# A nanobody against a bacterial DNA-deoxyinosine glycosylase

This site on a bacterial DNA-deoxyinosine glycosylase posed a problem of mixed chemistry. A loop tryptophan, a short strand and a partly nonpolar helix face lay among charged and polar side chains, so a binder had to cover greasy surface while leaving polar groups with partners or access to water. All the structures here were computed, and every effect on binding was estimated from those modelled interfaces rather than measured.

The target sequence was: MSNLKLAFPPIVNKNSRILILGTMPGEKSLKLQQYYGHAGNHFWKIIFTLFDQPFSKDYEIRKQLLLDNGIALWDVLKTCECKGSSDNNILNEEANDFQLFYNSYPEIKTVFFGSQKAEAFYSRYVLKSPNKSYYTLPSPSSANTWKTFEQKLADWKLIKHS

The starting nanobody was: EVQLQESGGGLVQAGGSLRLSCAASGRITSDLIMGWFRQAPGKEREFVAEITWSGNRQYYADSVKGRFTISRDNAKNTVYLQMNSLKPEDTAVYYCAAKDIFRDGASYWGQGTQVTVSS

Numbering ran sequentially along each chain, with no antibody scheme, and all mutations were in the binder. Each candidate was built from and compared with the parent sequence, the best design up to that point. At the start, binder I33, F37, E50, A97, K99 and S107 surrounded target W146. Of the binder's three variable loops, CDR2 also met the target strand, and CDR3 reached the helix face.

## The strand and the neighbouring helix

The first candidate combined R57N and Y59F in CDR2 with G105R in CDR3. R57 had rested on target T136, Y59 had hydrogen-bonded to that residue's backbone and touched target D155, and G105 had grazed target A143. With these mutations, predicted binding improved, and all three were carried forward.

N57 hydrogen-bonded to target E119 and T136, while F59 lay across target T136, L137, P138 and K147. R105 found no steady partner, and binder D104 lost its salt bridge to target K117. A short amide and a ring without its hydroxyl plausibly suited the strand better, although no mutation could be credited alone.

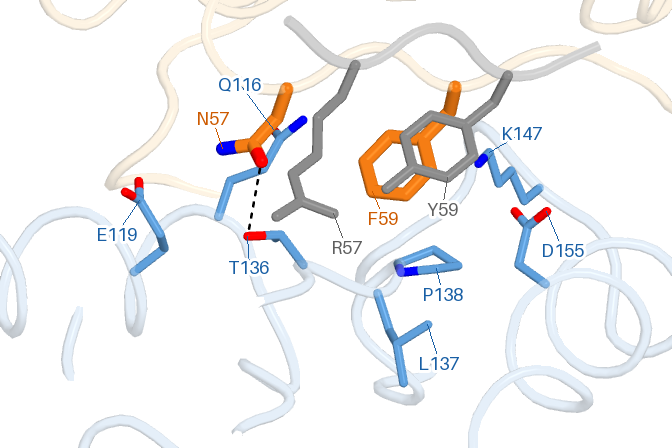
Y59F and R57N are shown near target E119, T136, P138 and K147, with old side chains gray, new ones orange and target residues blue. Throughout, dashed lines are the polar contacts of just the one model drawn; the text goes by what most predictions agree on, which may be fewer bonds.

The next candidate carried F59L, F102T and D104W. F59 had covered the strand, F102 had lain against target K117, A120 and F121 on the helix, and D104 had touched target A143. Under these mutations, predicted affinity moved sharply downward, and the parent sequence stayed. The binder could not be placed reliably, so its new contacts were unknown. Removing aromatic rings from two separate patches may have cost too much packing.

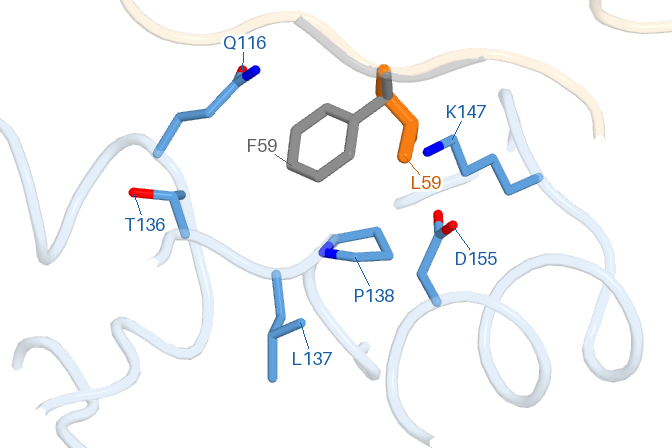
F59L is overlaid on the parent's pose beside target T136, L137, P138 and K147.

A97G, F102Y and R103F all altered CDR3. A97 had touched target W146, F102 had sat on the helix, and R103 had brushed target N88 and N89. Introducing them was predicted to leave binding about the same, and they were not kept. Y102 preserved the helix packing and hydrogen-bonded to target K117 and R124, F103 settled on target N88, and G97 hardly reached the tryptophan. Binder N57 also lost its bond to target E119, so gains and losses may have cancelled.

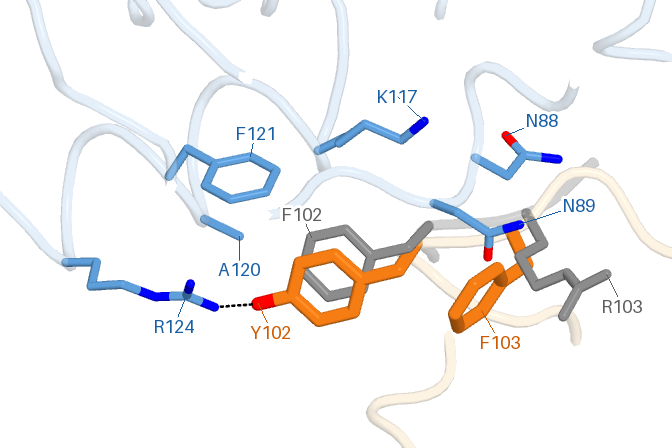
F102Y and R103F appear with target N88, K117, A120, F121 and R124.

## Around the target tryptophan

E50W replaced a CDR2 glutamate that had hydrogen-bonded to target Q116 and lain against target W146. Owing to this single mutation, the modelled complex weakened greatly, and the parent sequence was retained. No trustworthy arrangement of the two proteins emerged. A bulky indole probably crowded the target's own tryptophan, and it could not accept a hydrogen bond as the carboxylate had.

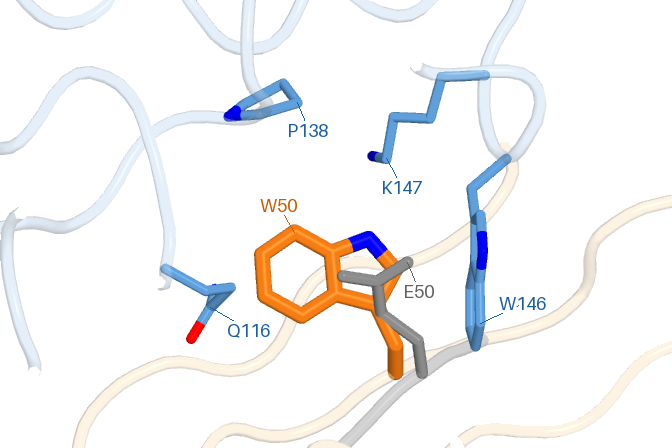
E50W is shown beside target Q116, P138, W146 and K147.

Another candidate joined I33S, K99I and D104K. I33 had touched target Q116 and W146, K99 had flanked the same tryptophan, and D104 had met target A143. Relative to the parent sequence, computed affinity decreased steeply, and the set was dropped. With no dependable structure, the cause could only be inferred. Serine and branched isoleucine may have fitted the indole poorly, or the charge reversal may have repelled target K117.

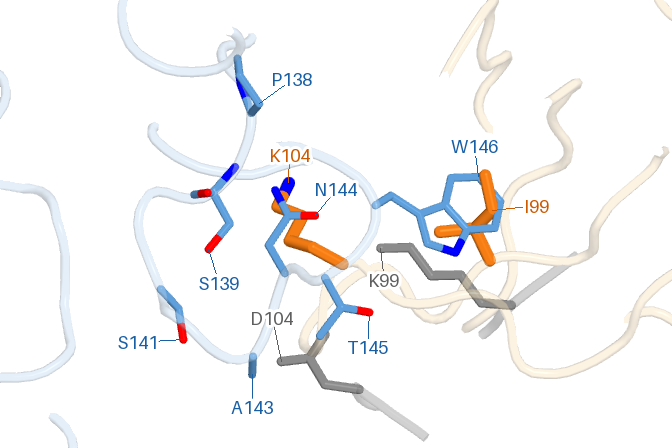
D104K and K99I are overlaid on the parent's pose near target A143, N144 and W146.

G35L, F102V and R103M came next. G35 had just reached target W146, F102 had covered the helix face, and R103 had skimmed target N88 and N89. Here predicted binding suffered badly, and nothing was carried forward. The binding geometry was unresolved. Leucine may have filled space that glycine left for the tryptophan, while valine, though hydrophobic, offered the helix much less surface than a phenyl ring.

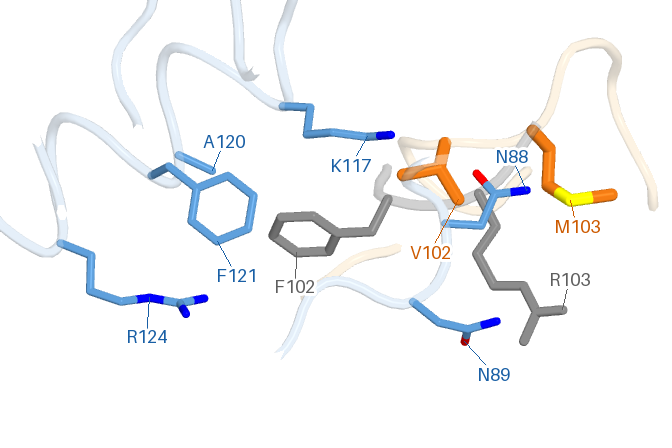
F102V and R103M are overlaid on the parent's pose near target N88, K117, A120 and F121.

I33Y, T52S and S107Y changed one residue in each loop. I33 had contacted target Q116 and W146, T52 had leaned on that glutamine, and S107 had hydrogen-bonded to the tryptophan. Under this combination, expected affinity fell a long way, so the parent sequence stood. No credible complex was obtained, perhaps because two added tyrosines overfilled the space around the indole.

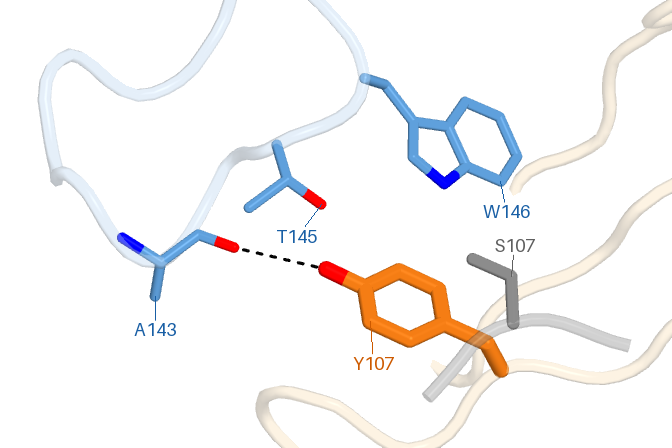
S107Y appears with target A143, T145 and W146.

The following candidate carried N57E, A98F and K99L. N57 had bonded to target E119 and T136, while A98 had grazed target W146 and K99 had lain against it. Introducing these mutations lowered predicted binding greatly, and they were discarded. The binder's position was uncertain, but a new carboxylate beside target E119 could have been repulsive, and the other changes could have distorted the base of CDR3.

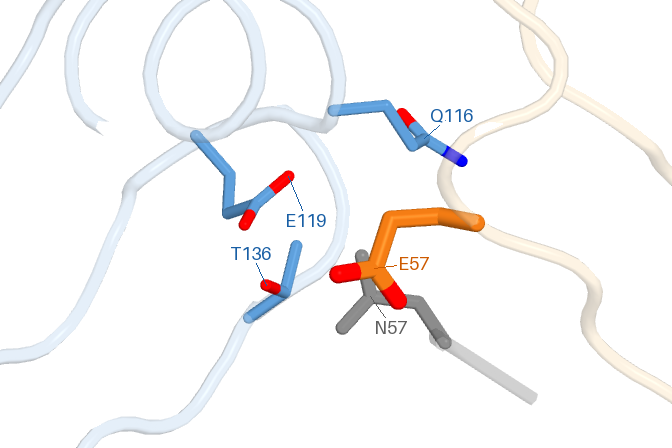
N57E is shown with target Q116, E119 and T136.

## The helix face and its polar rim

T52N changed only the CDR2 threonine that had rested on target Q116. Owing to this mutation, the modelled complex strengthened, and the candidate became the parent sequence. N52 made only glancing contact with the glutamine. Elsewhere, binder D104 regained its salt bridge to target K117, and binder S107 lost its packing against target W146 but kept the hydrogen bond. The gain belonged to T52N, yet its own contacts did not explain it, suggesting an indirect effect on how the loops sat.

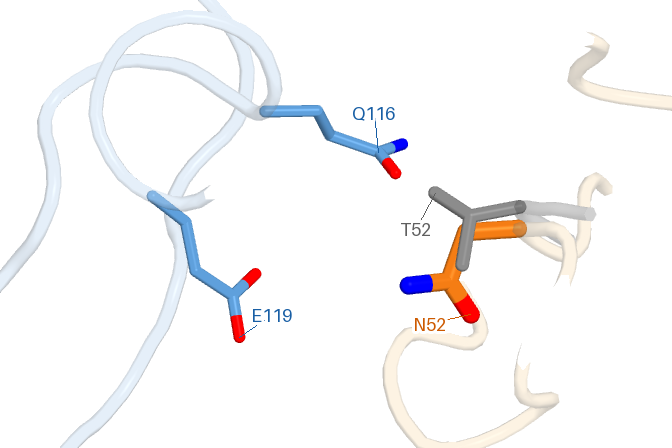
T52N appears beside target Q116 and E119.

N57D and F59N returned to the strand. N57 had bonded to target E119 and T136, and F59 had spanned target Q116, T136, L137, P138 and K147. Against the parent sequence, predicted affinity decreased sharply, and the pair was rejected. D57 lost both hydrogen bonds and scarcely met the threonine, while N59 held no lasting contact. A charged aspartate side chain lacked the amide's donor group, and asparagine lacked the ring's broad nonpolar face, so both changes probably contributed.

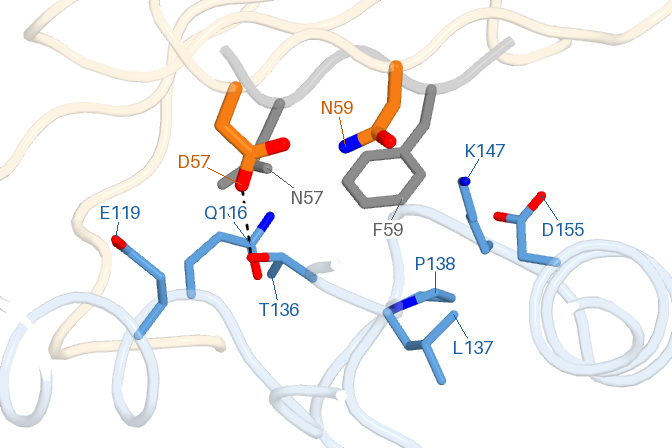
F59N and N57D are shown with target E119, T136, L137, P138 and K147.

I33L, F102Y and R105Y were tested together. I33 had touched target Q116 and W146, F102 had occupied the helix face, and R105 had lacked a steady partner. On this set, predicted binding suffered, and the parent sequence remained.

L33 kept the same neighbours, Y102 again bonded to target R124, and Y105 reached target A143. Binder N57 gained a bond to target Q116, but binder D104 lost its salt bridge. These contacts did not clearly explain the decline, and they showed that added interactions need not improve a prediction.

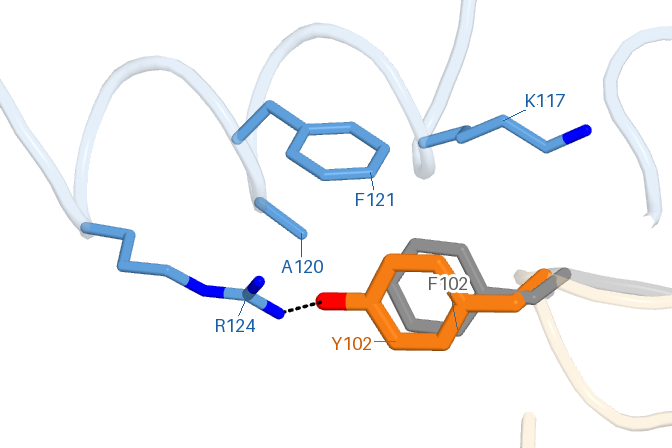
F102Y appears against target K117, A120, F121 and R124.

The next candidate combined Q58K, I101L and D104E. Q58 had made no steady contact, I101 had brushed target Q116, K117 and A120, and D104 had paired with target K117 and touched target A143. Under these mutations, computed affinity moved upward, and all three entered the parent sequence.

L101 sat more fully against target Q116 and K117, whereas K58 remained unpartnered. E104 kept the alanine contact without the salt bridge, and binder I33 no longer rested on target Q116. Leucine, branching farther from the backbone, may have reached the helix more easily, though its effect was not isolated.

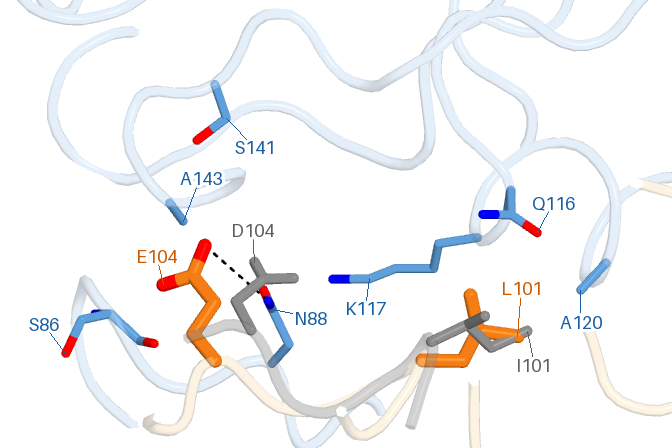
D104E and I101L are shown with target Q116, K117, A120 and A143.

## The core of the interface and its edges

G35S and A98V enlarged two small residues that had only skimmed target W146. Introducing them lowered expected binding drastically, and neither was kept. The model offered no reliable placement. Since both additions were modest, the result suggested little spare room at one or both positions, either beside the tryptophan or within the nanobody's own fold.

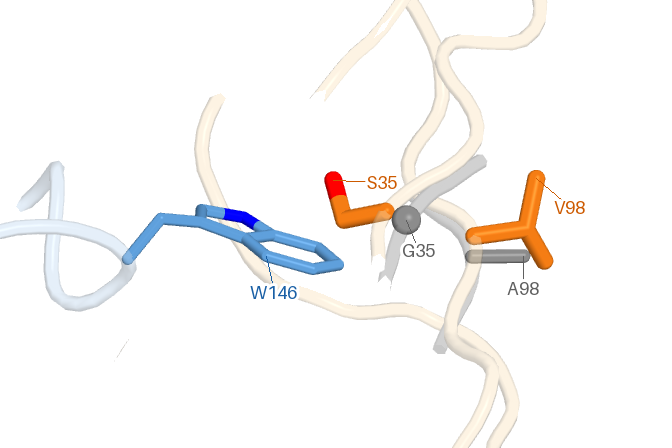
G35S and A98V appear beside target W146.

N56D and F102D added two acids. N56 had grazed target E119, and F102 had lain on target K117 and F121. Owing to this pair, the predicted complex weakened severely, leaving the parent sequence in place. New contacts could not be assigned. D56 may have repelled the target glutamate, and any attraction between D102 and the target lysine apparently failed to offset the pair's costs, including the lost ring.

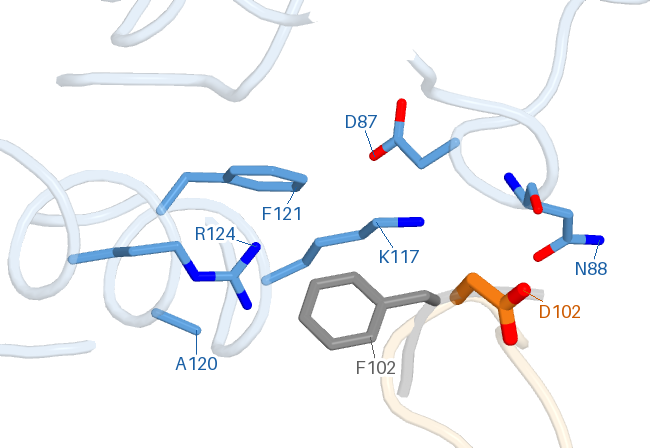
F102D is shown with target K117, A120, F121 and R124.

L101F, R103M and E104Q reworked the middle of CDR3. L101 had contacted target Q116 and K117, R103 had brushed target N88, and E104 had touched target A143. Compared with the parent sequence, modelled affinity decreased greatly, and the candidate was set aside. No convincing bound structure resulted. Phenylalanine may have been too bulky against the helix, or removing two charges may have changed the loop's preferred shape.

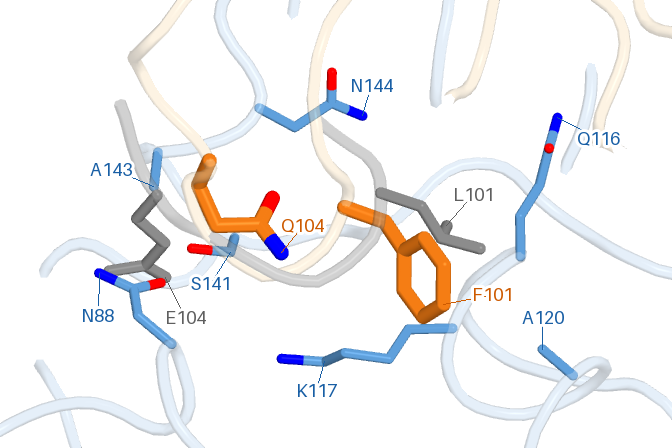
E104Q and L101F appear with target Q116, K117, A120 and A143.

S30R and L101M changed a CDR1 serine with no steady partner and the leucine resting on target Q116 and K117. With this pair, predicted binding improved, and both were carried forward. M101 lay against target Q116 and A120, while R30 made no lasting contact. Binder I33 recovered its contact with target Q116, and binder R105 met target A143. Flexible methionine plausibly followed the helix surface better, although an indirect contribution from R30 remained possible.

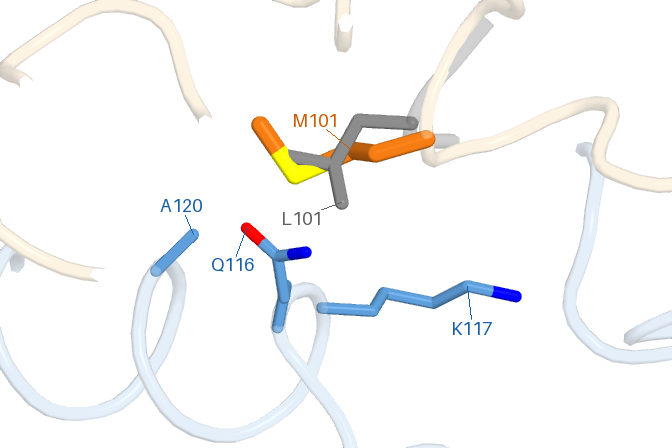
L101M is shown against target Q116, K117 and A120.

G35R and F59L altered the glycine at the edge of target W146 and the ring spread over the target strand. Under these mutations, predicted affinity dropped far below that of the parent sequence, which was retained. The complex could not be modelled with confidence. Arginine probably needed more room than was available, and leucine may have covered the strand less well, but the two effects could not be separated.

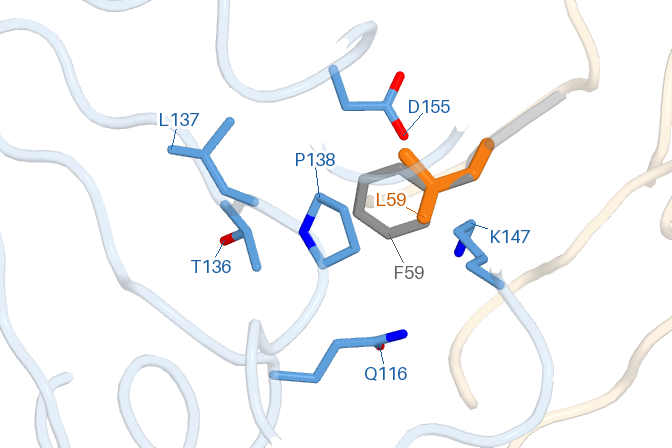
F59L is overlaid on the parent's pose near target Q116, T136, P138 and K147.

S107L replaced the CDR3 serine that had hydrogen-bonded to target W146. Introducing it alone lowered predicted binding greatly, and it was not kept. L107 only grazed target T145 and W146, the hydrogen bond was gone, and binder E50 lost a salt bridge to target K147. A small hydroxyl therefore seemed to help seat the tryptophan loop in a way that a larger hydrocarbon could not.

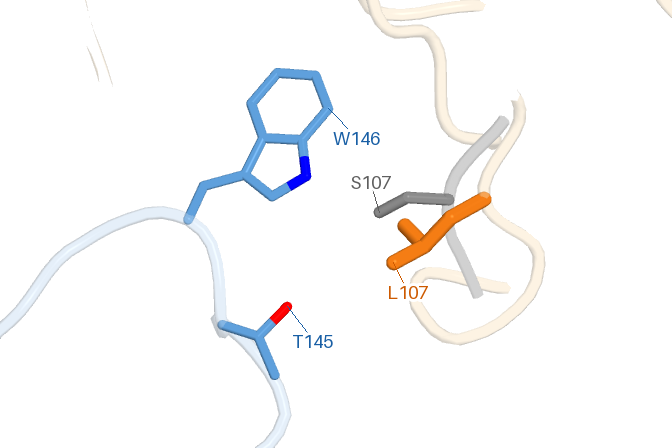
S107L appears beside target T145 and W146.

## The assembled interface

The best design overall was the candidate that added S30R and L101M. Relative to the start, it carried S30R, T52N, R57N, Q58K, Y59F, I101M, D104E and G105R. It was predicted to bind far better than the starting nanobody, and its interface was modelled with confidence.

Its sequence was: EVQLQESGGGLVQAGGSLRLSCAASGRITRDLIMGWFRQAPGKEREFVAEINWSGNNKFYADSVKGRFTISRDNAKNTVYLQMNSLKPEDTAVYYCAAKDMFRERASYWGQGTQVTVSS

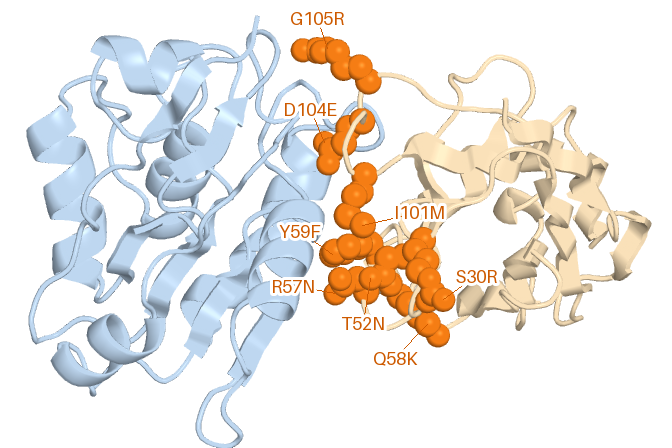
The whole final complex is shown with the target pale blue, the binder pale orange and side chains differing from the start as orange spheres.

The predictions favored preserving a close enclosure of target W146 by binder I33, F37, F47, E50, A97, K99 and S107. Single mutations gave the firmest evidence for two polar members: S107, which bonded to the tryptophan, and E50, which engaged target Q116 and K147. Glycine at binder position 35 and alanine at 98 also appeared preferable, although neither was changed alone.

Along the strand and its rim, the predictions favored a phenyl ring at binder position 59 and neutral amides at 52 and 57. On the helix, they favored a flexible nonpolar chain at binder position 101 and an aromatic ring at 102, where candidates with tyrosine brought no advantage. Every improved candidate kept an acid at binder position 104, with or without its salt bridge. Most of these preferences rested on combined mutations. With that caution, the predictions argued against adding bulk around the tryptophan, placing acids near target E119, or removing the rings that covered the strand and helix.